# Editing a helical minibinder against a Ruminococcus ATPase

The starting design is an 82-residue minibinder whose three helices lie against helices of the target, a Ruminococcus ATPase (possibly just one domain of it).

Target sequence: MDIISEILETDRLAEQKLEEAKEKRSSMLLECELEAAEIREDAKNKVEEYRRKKLEESGAGTQDSQLKESGKAQLKALNDAYDNNHEKWENDIVAAITG

Starting design: SENEELLEGAAKLFNALKNLARPAKEAVKTKGSPKAAEVLKFLLEFMEEAFELIESLVKASGDEDEMEMVKELAEELEEVLS

This is the structural model for those sequences.
């Protein structure tokens, strides 16, 4: 009886969290599109400046390299979490479907 | 380039998470499973983190084609949630 109430409450909370996440993502995507458009214009201007300078003689872009290093670490962490957990997640899902 | 490799890797991870989230959502809807609901909650959090990584990489590149991919992935995430 207490277990059944907890199961239904957990299901309701999960649906609530999903709806809240959906709203947050939609708002973030709109802001991302606006910022991406501004960044794209800025990047276009910088690329033309680099081309005029003939970048073959000098390398610049250290800040972009730091962002790439952070992205590599972030992707590795997410892949490690997936690799460590996906079999458990798959087993839990299969058990939920068959049980 | 390295940015394109990171983007491809993040997109592959997003799709792998999506492919688990769909059956988890179905198990929640049809069985009311608290384990499936908990798994779905983790999957959505990881999908959001992977999506945020994709967004940050696309912002850094400013590529129009990659912006379109971000929009498609956002629509796929919404579909999983609906």
């Amino acid at each position: 009886m207490d277990i059944i109430s907890e199961i239904l409450e957990t299901d309701r909370l999960a649906e609530q969290k999903l709806e809240e996440a959906k709203e947050k993502r939609s708002s973030m995507l709109l802001e991302c599109e606006l910022e991406a458009a501004e960044i794209r214009e800025d990047a276009k201007n910088k690329v033309e400046e680099y081309r005029r300078k003939k970048l073959e003689e000098s390398g610049a872009g250290t800040q972009d390299s730091q962002l790439k290093e952070s992205g590599k670490a972030q992707l590795k962490a997410l892949n490690d979490a997936y690799d460590n957990n996906h079999e458990k997640w798959e087993n839990d899902i299969v058990a939920a479907i068959t049980g | 380039s390295e940015n394109e490799e990171l983007l491809e890797g993040a997109a592959k991870l997003f799709n792998a998470l999506k492919n688990l989230a769909r059956p988890a959502k179905e198990a929640v809807k049809t069985k009311g499973s608290p384990k499936a609901a908990e798994v779905l909650k983790f999957l959505l959090e990881f999908m959001e983190e992977a999506f945020e990584l994709i967004e940050s990489l696309v912002k850094a590149s400013g590529d129009e084609d990659e912006m379109e991919m971000v929009k498609e992935l956002a629509e796929e995430l919404e579909e999983v949630l609906s």

Binder helix 1 runs along the target from K68 past Y82 to I97. Helix 2 covers target L75, L78 and W89, while helix 3 rests near target L18, R25 and L29. All structures and binding outcomes here are computed predictions, not measurements.

## Candidate 1: L6W, A27M, G62W

In helix 1, L6 lies against target K68, G71 and K72, and A27 grazes target A96 and I97. Loop residue G62 has no lasting contact. The candidate is a poorer predicted binder and cannot be placed reliably. Extra bulk at either helix position may crowd the interface.

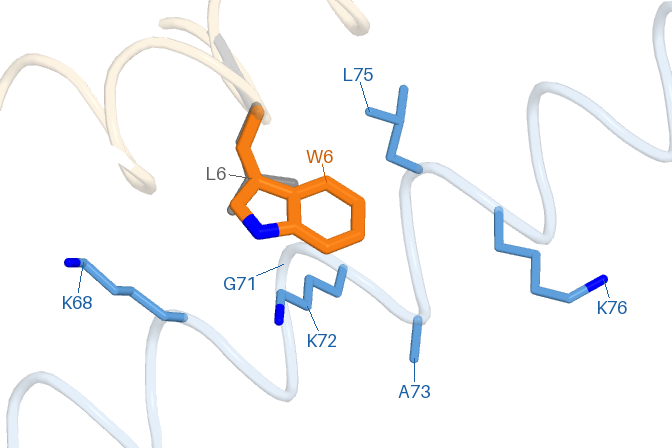
L6W overlaid on the earlier pose, with the old side chain gray, the new one orange and target residues, including K68, G71 and K72, blue. Only one of the repeated predictions is pictured each time, with dashes for its possible hydrogen bonds; the discussion ignores those that don't recur across predictions.

## Candidate 2: L6E, A27L

The leucine beside target G71 becomes an acid, and the alanine beside target A96 grows. Again the result is a poorer predicted binder with an uncertain pose. Buried charge or crowding could be responsible.

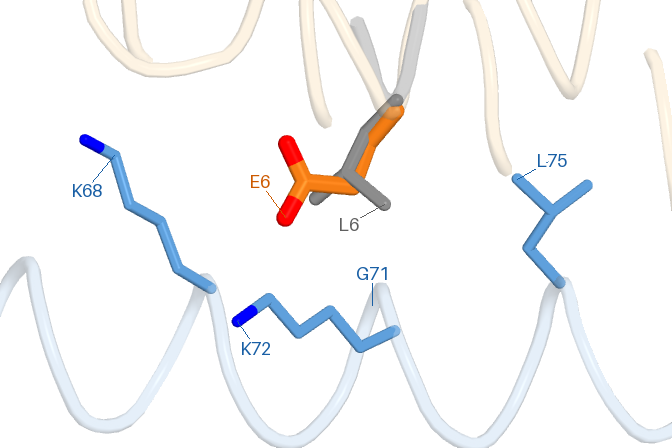
L6E on the earlier pose, beside target K68, G71, K72 and L75.

## Candidate 3: L6V, L77V

Valine shortens both L6, over target G71, and helix 3's L77, against target R25. Predicted binding is about the same, so the starting design stays. In a shifted pose, V6 meets target K72 and L75 while V77 disengages, suggesting that a smaller aliphatic residue is adequate at position 6.

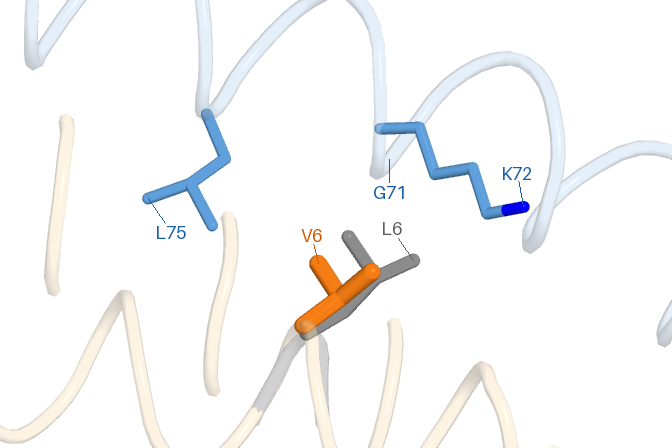
L6V in the new pose, with target G71, K72 and L75.

## Candidate 4: A36M, F46G

In helix 2, A36 brushes target A96, and F46 rests on target A81 and W89. This pair yields a poorer predicted binder without a dependable pose. Glycine removes packing surface and may loosen the helix, though the methionine could also interfere.

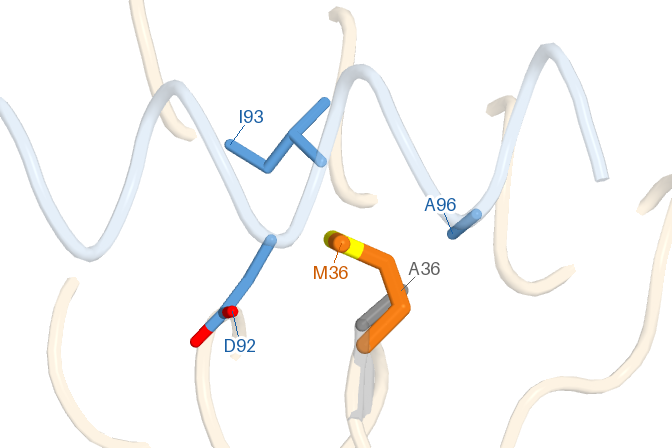
A36M on the earlier pose, near target D92, I93 and A96.

## Candidate 5: L53F, A74G

Helix 2's L53 sits against target Q74 and L75, and helix 3's A74 against target L29. The candidate is a poorer predicted binder, its placement unresolved. The rigid ring may fit badly, or glycine may destabilize helix 3.

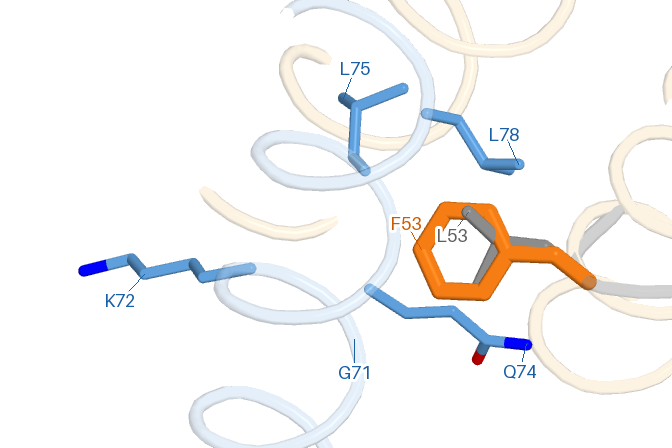
L53F on the earlier pose, facing target Q74, L75 and L78.

## Candidate 6: A10W, L81D

A10 in helix 1 just reaches target L75, while L81, near the end of helix 3, leans on target L18 and K22. A poorer predicted binder results, with no clear pose. Tryptophan may lack room, and aspartate is a poor substitute for nonpolar packing.

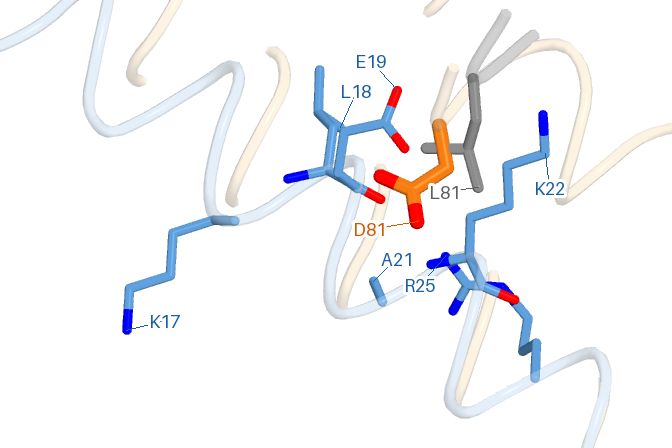
L81D on the earlier pose, near target L18, K22 and R25.

## Candidate 7: E2Y, A16L

In helix 1, E2 touches target K68 and forms a salt bridge with target K72, and A16 meets target Y82. This is a better predicted binder and becomes the best design so far. Y2 keeps the target K68 contact without the salt bridge, and L16 stays on target Y82, perhaps covering more of the ring. As the pose shifts, binder L81 reaches target R40 and binder L17 leaves target Y82.

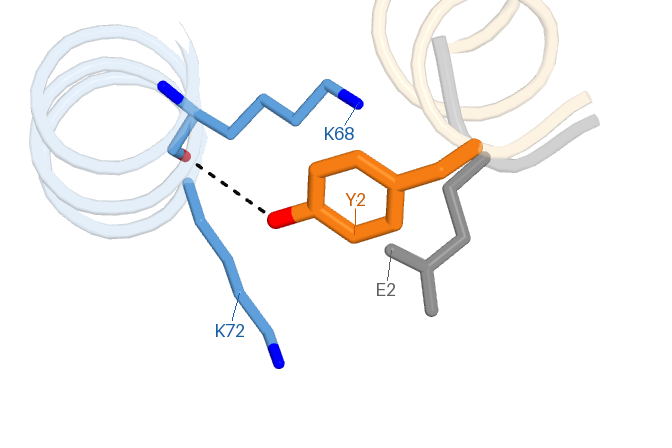
E2Y in the new pose, beside target K68 and K72.

## Candidate 8: A10K, L81F

Binder A10 still skims target L75, and binder L81 now contacts target I39 and R40, with a backbone hydrogen bond to the latter. The candidate is a far poorer predicted binder and has no trustworthy pose. Charge beside a leucine, or an oversized ring, might explain it.

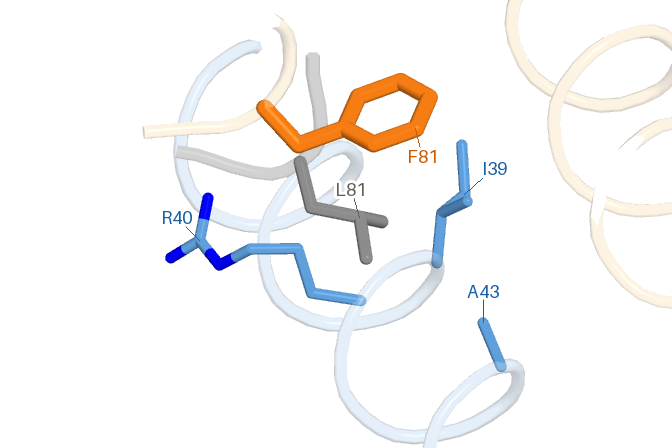
L81F on the earlier pose, with target I39, R40 and A43.

## Candidate 9: Y2D, E45N

Binder Y2 lies on target K68, while helix 2's E45 has no regular partner. The outcome is a comparable predicted binder, and neither edit is kept. D2 loses contact and N45 grazes target I39. The tyrosine thus seems dispensable, hinting that A16L mattered more in candidate 7.

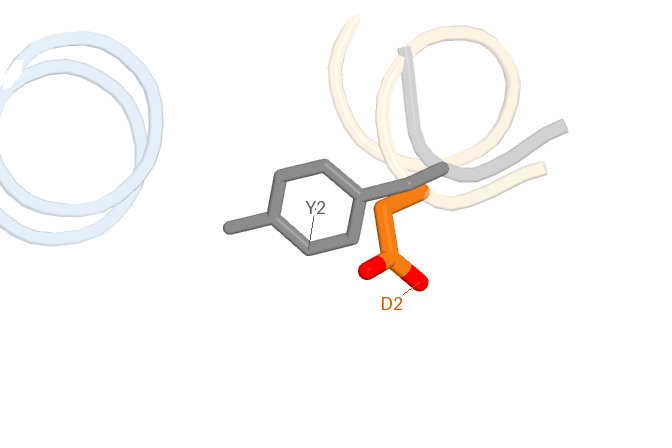
Y2D in the new pose, with no target residue near enough to draw.

## Candidate 10: F42Q, E49Q

On helix 2, F42 lightly touches target W89, and E49 lies against target L78. The glutamines give a better predicted binder, and both carry forward. Q42 hydrogen-bonds to target W89, Q49 stays on target L78, and a shift brings binder L17 onto target W89. The hydrogen bond may help, as may removing a charge beside leucine.

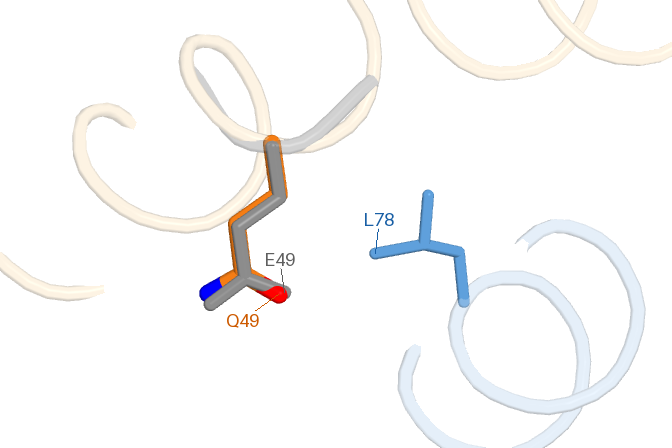
E49Q in the new pose, next to target L78.

## Candidate 11: F46D, E52Y, L57W

Along helix 2, F46 contacts target A81 and W89, E52 is unengaged, and L57 meets target L67. Predicted binding hardly changes, and the edits are dropped. The binder repositions, with D46 on target L78 and W57 on target G71 and L75. The tryptophan's packing may offset the lost phenyl ring.

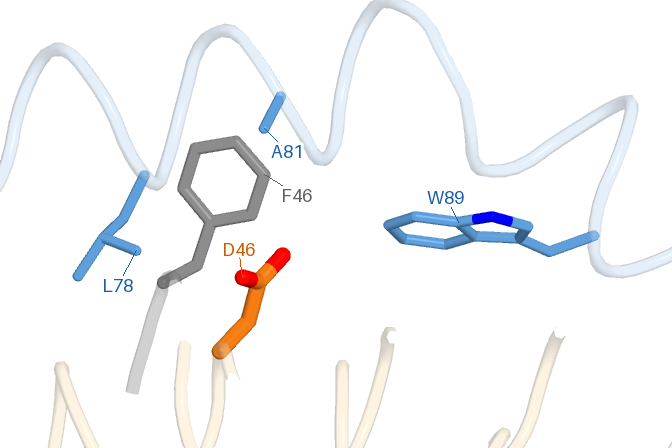
F46D with target L78, A81 and W89.

## Candidate 12: E8A, F46L

Helix 1's E8 has no stable contact, and binder F46 again starts against target A81 and W89. This is an equivalent predicted binder, so the best design so far stands. A8 stays free, and L46 keeps both partners despite a shift, suggesting that aromaticity is unnecessary here.

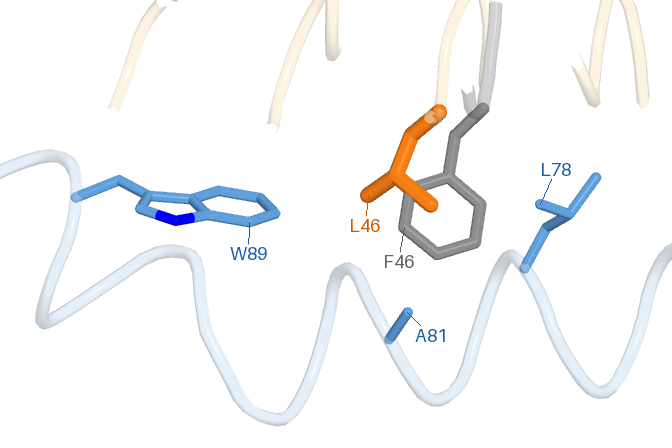
F46L beside target L78, A81 and W89.

## Candidate 13: A11V, F46L, V70A

The same edit over target A81 and W89 joins changes to A11 in helix 1 and V70 in helix 3, both off the interface. Together they make a better predicted binder, and all are kept. L46 retains its partners as the pose shifts, binder L13 gains target N79, and binder L17 loses target W89. V11 and A70 remain unengaged, so the edited residues' contacts do not explain the gain; the bundle's internal packing may have changed.

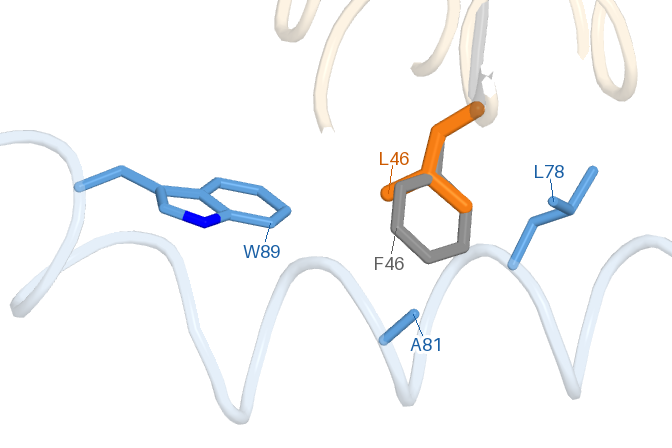
F46L in the new pose, among target L78, A81 and W89.

## Candidate 14: E55I, S61T, K71H

E55 and S61 in helix 2 and K71 in helix 3 all lack persistent target contacts. Replacing them produces a poorer predicted binder. I55 brushes target V47, and binder L6 loses target L75 while contacts appear elsewhere. No clear cause emerges.

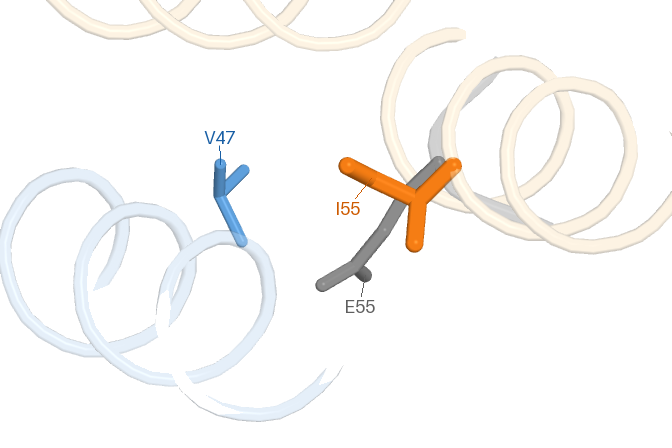
E55I in the new pose, near target V47.

## Candidate 15: N3M, L6I

In helix 1, N3 skims target L67 and K68, and L6 rests on target G71, K72 and L75. The candidate is a similar predicted binder and is not retained. The pose shifts, M3 settles against target K68, and I6 keeps leucine's partners, as fits a conservative swap.

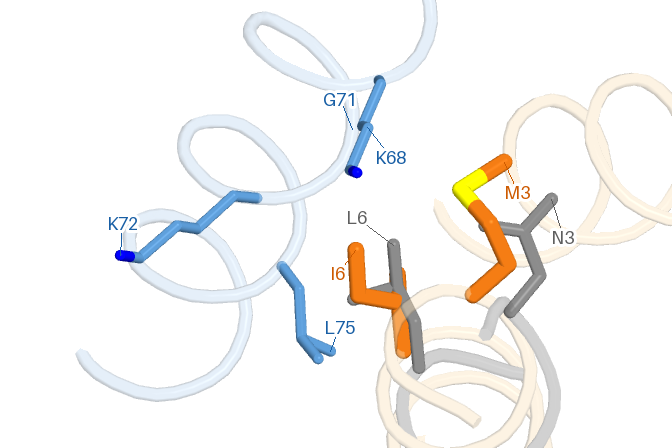
L6I and N3M in the new pose, with target K68, G71, K72 and L75.

## Candidate 16: N3M, E8A, L13V, A74W

Binder N3 grazes target L67 and K68, and helix 1's L13 contacts target L78, N79 and Y82. Binder E8 and A74 have no consistent partners. This combination is a better predicted binder and becomes the best design so far.

M3 lies along target L67 and K68, V13 keeps only target L78, and A8 stays free. W74 meets target R40, where an indole could stack on the guanidinium. Elsewhere, binder L17 regains target W89 and binder L20 reaches target H86. N3M and E8A each appeared earlier without a gain, which points toward W74 or V13, though neither is isolated.

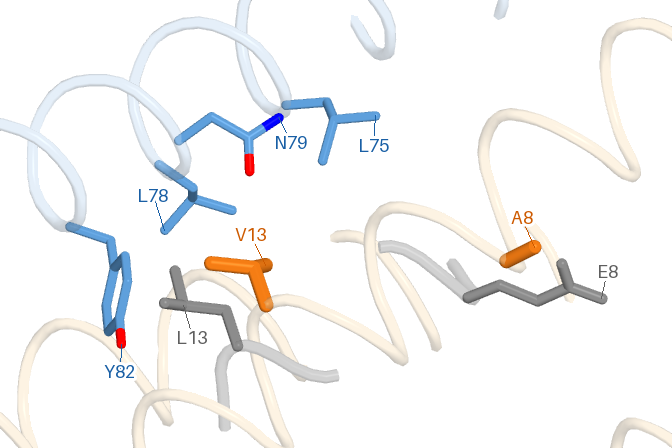
L13V and E8A, with target L75, L78, N79 and Y82.

## Candidate 17: L6K, V13L, A27W, E45R

Binder L6 contacts target K68, G71 and K72, and binder V13 touches target L78. Binder A27 brushes target A96 and I97, and binder E45 sits near the like-charged target E35. The result is a far poorer predicted binder that cannot be confidently placed. Lysine between target lysines, or tryptophan in alanine's space, may outweigh any relief of acidic repulsion.

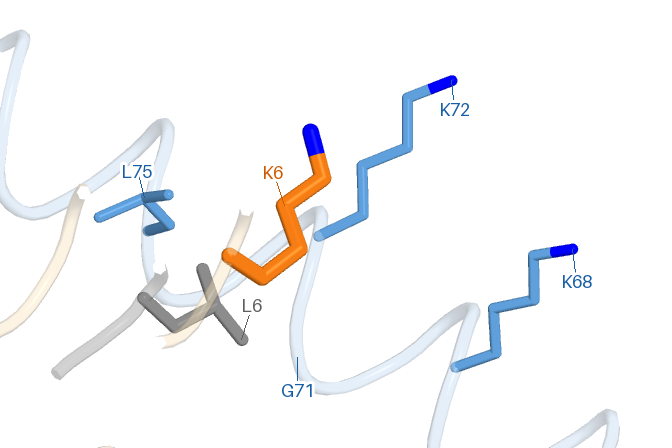
L6K with target K68, G71, K72 and L75.

## The final design and what the target wants

Candidate 16 is the best overall, a far better predicted binder than the start, with a confidently modelled interface. It carries E2Y, N3M, E8A, A11V, L13V, A16L, F42Q, F46L, E49Q, V70A and A74W.

Final design: SYMEELLAGAVKVFNLLKNLARPAKEAVKTKGSPKAAEVLKQLLELMEQAFELIESLVKASGDEDEMEMAKELWEELEEVLS

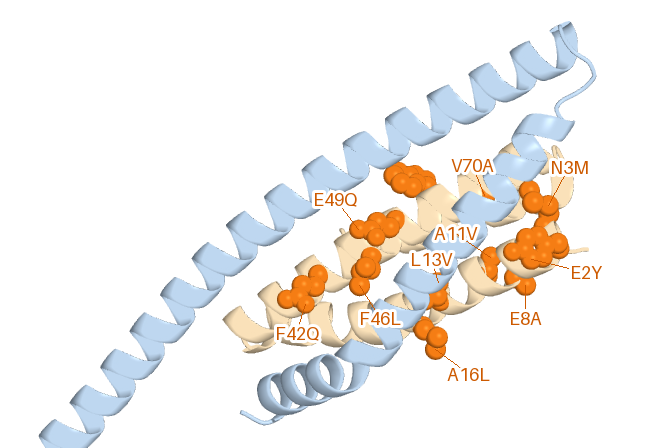
The final complex, with the target pale blue, the binder pale orange and side chains changed from the start as orange spheres.

The predictions favor an aliphatic face along the target from L67 to I97. Binder M3, L6, L53 and L57 cover the target's L67–L75 stretch, with valine or isoleucine also tolerated at position 6. Binder V13 and L16 meet target L78 and Y82, and binder L17, L20, V39, L43 and L46 surround target W89. The favored design also offers that tryptophan a hydrogen bond from Q42, has a neutral residue at 49, and sets W74 and a salt-bridging E78 against target R40.

The predictions disfavor charge or a large ring at binder position 6 combined with bulk at 27, and bulky or charged replacements at 10 and 81. They also disfavor candidates with glycine at helical positions 46 or 74, which came with methionine at 36 and phenylalanine at 53, respectively. Because edits always came in groups, these warnings apply more firmly to the combinations than to any single residue.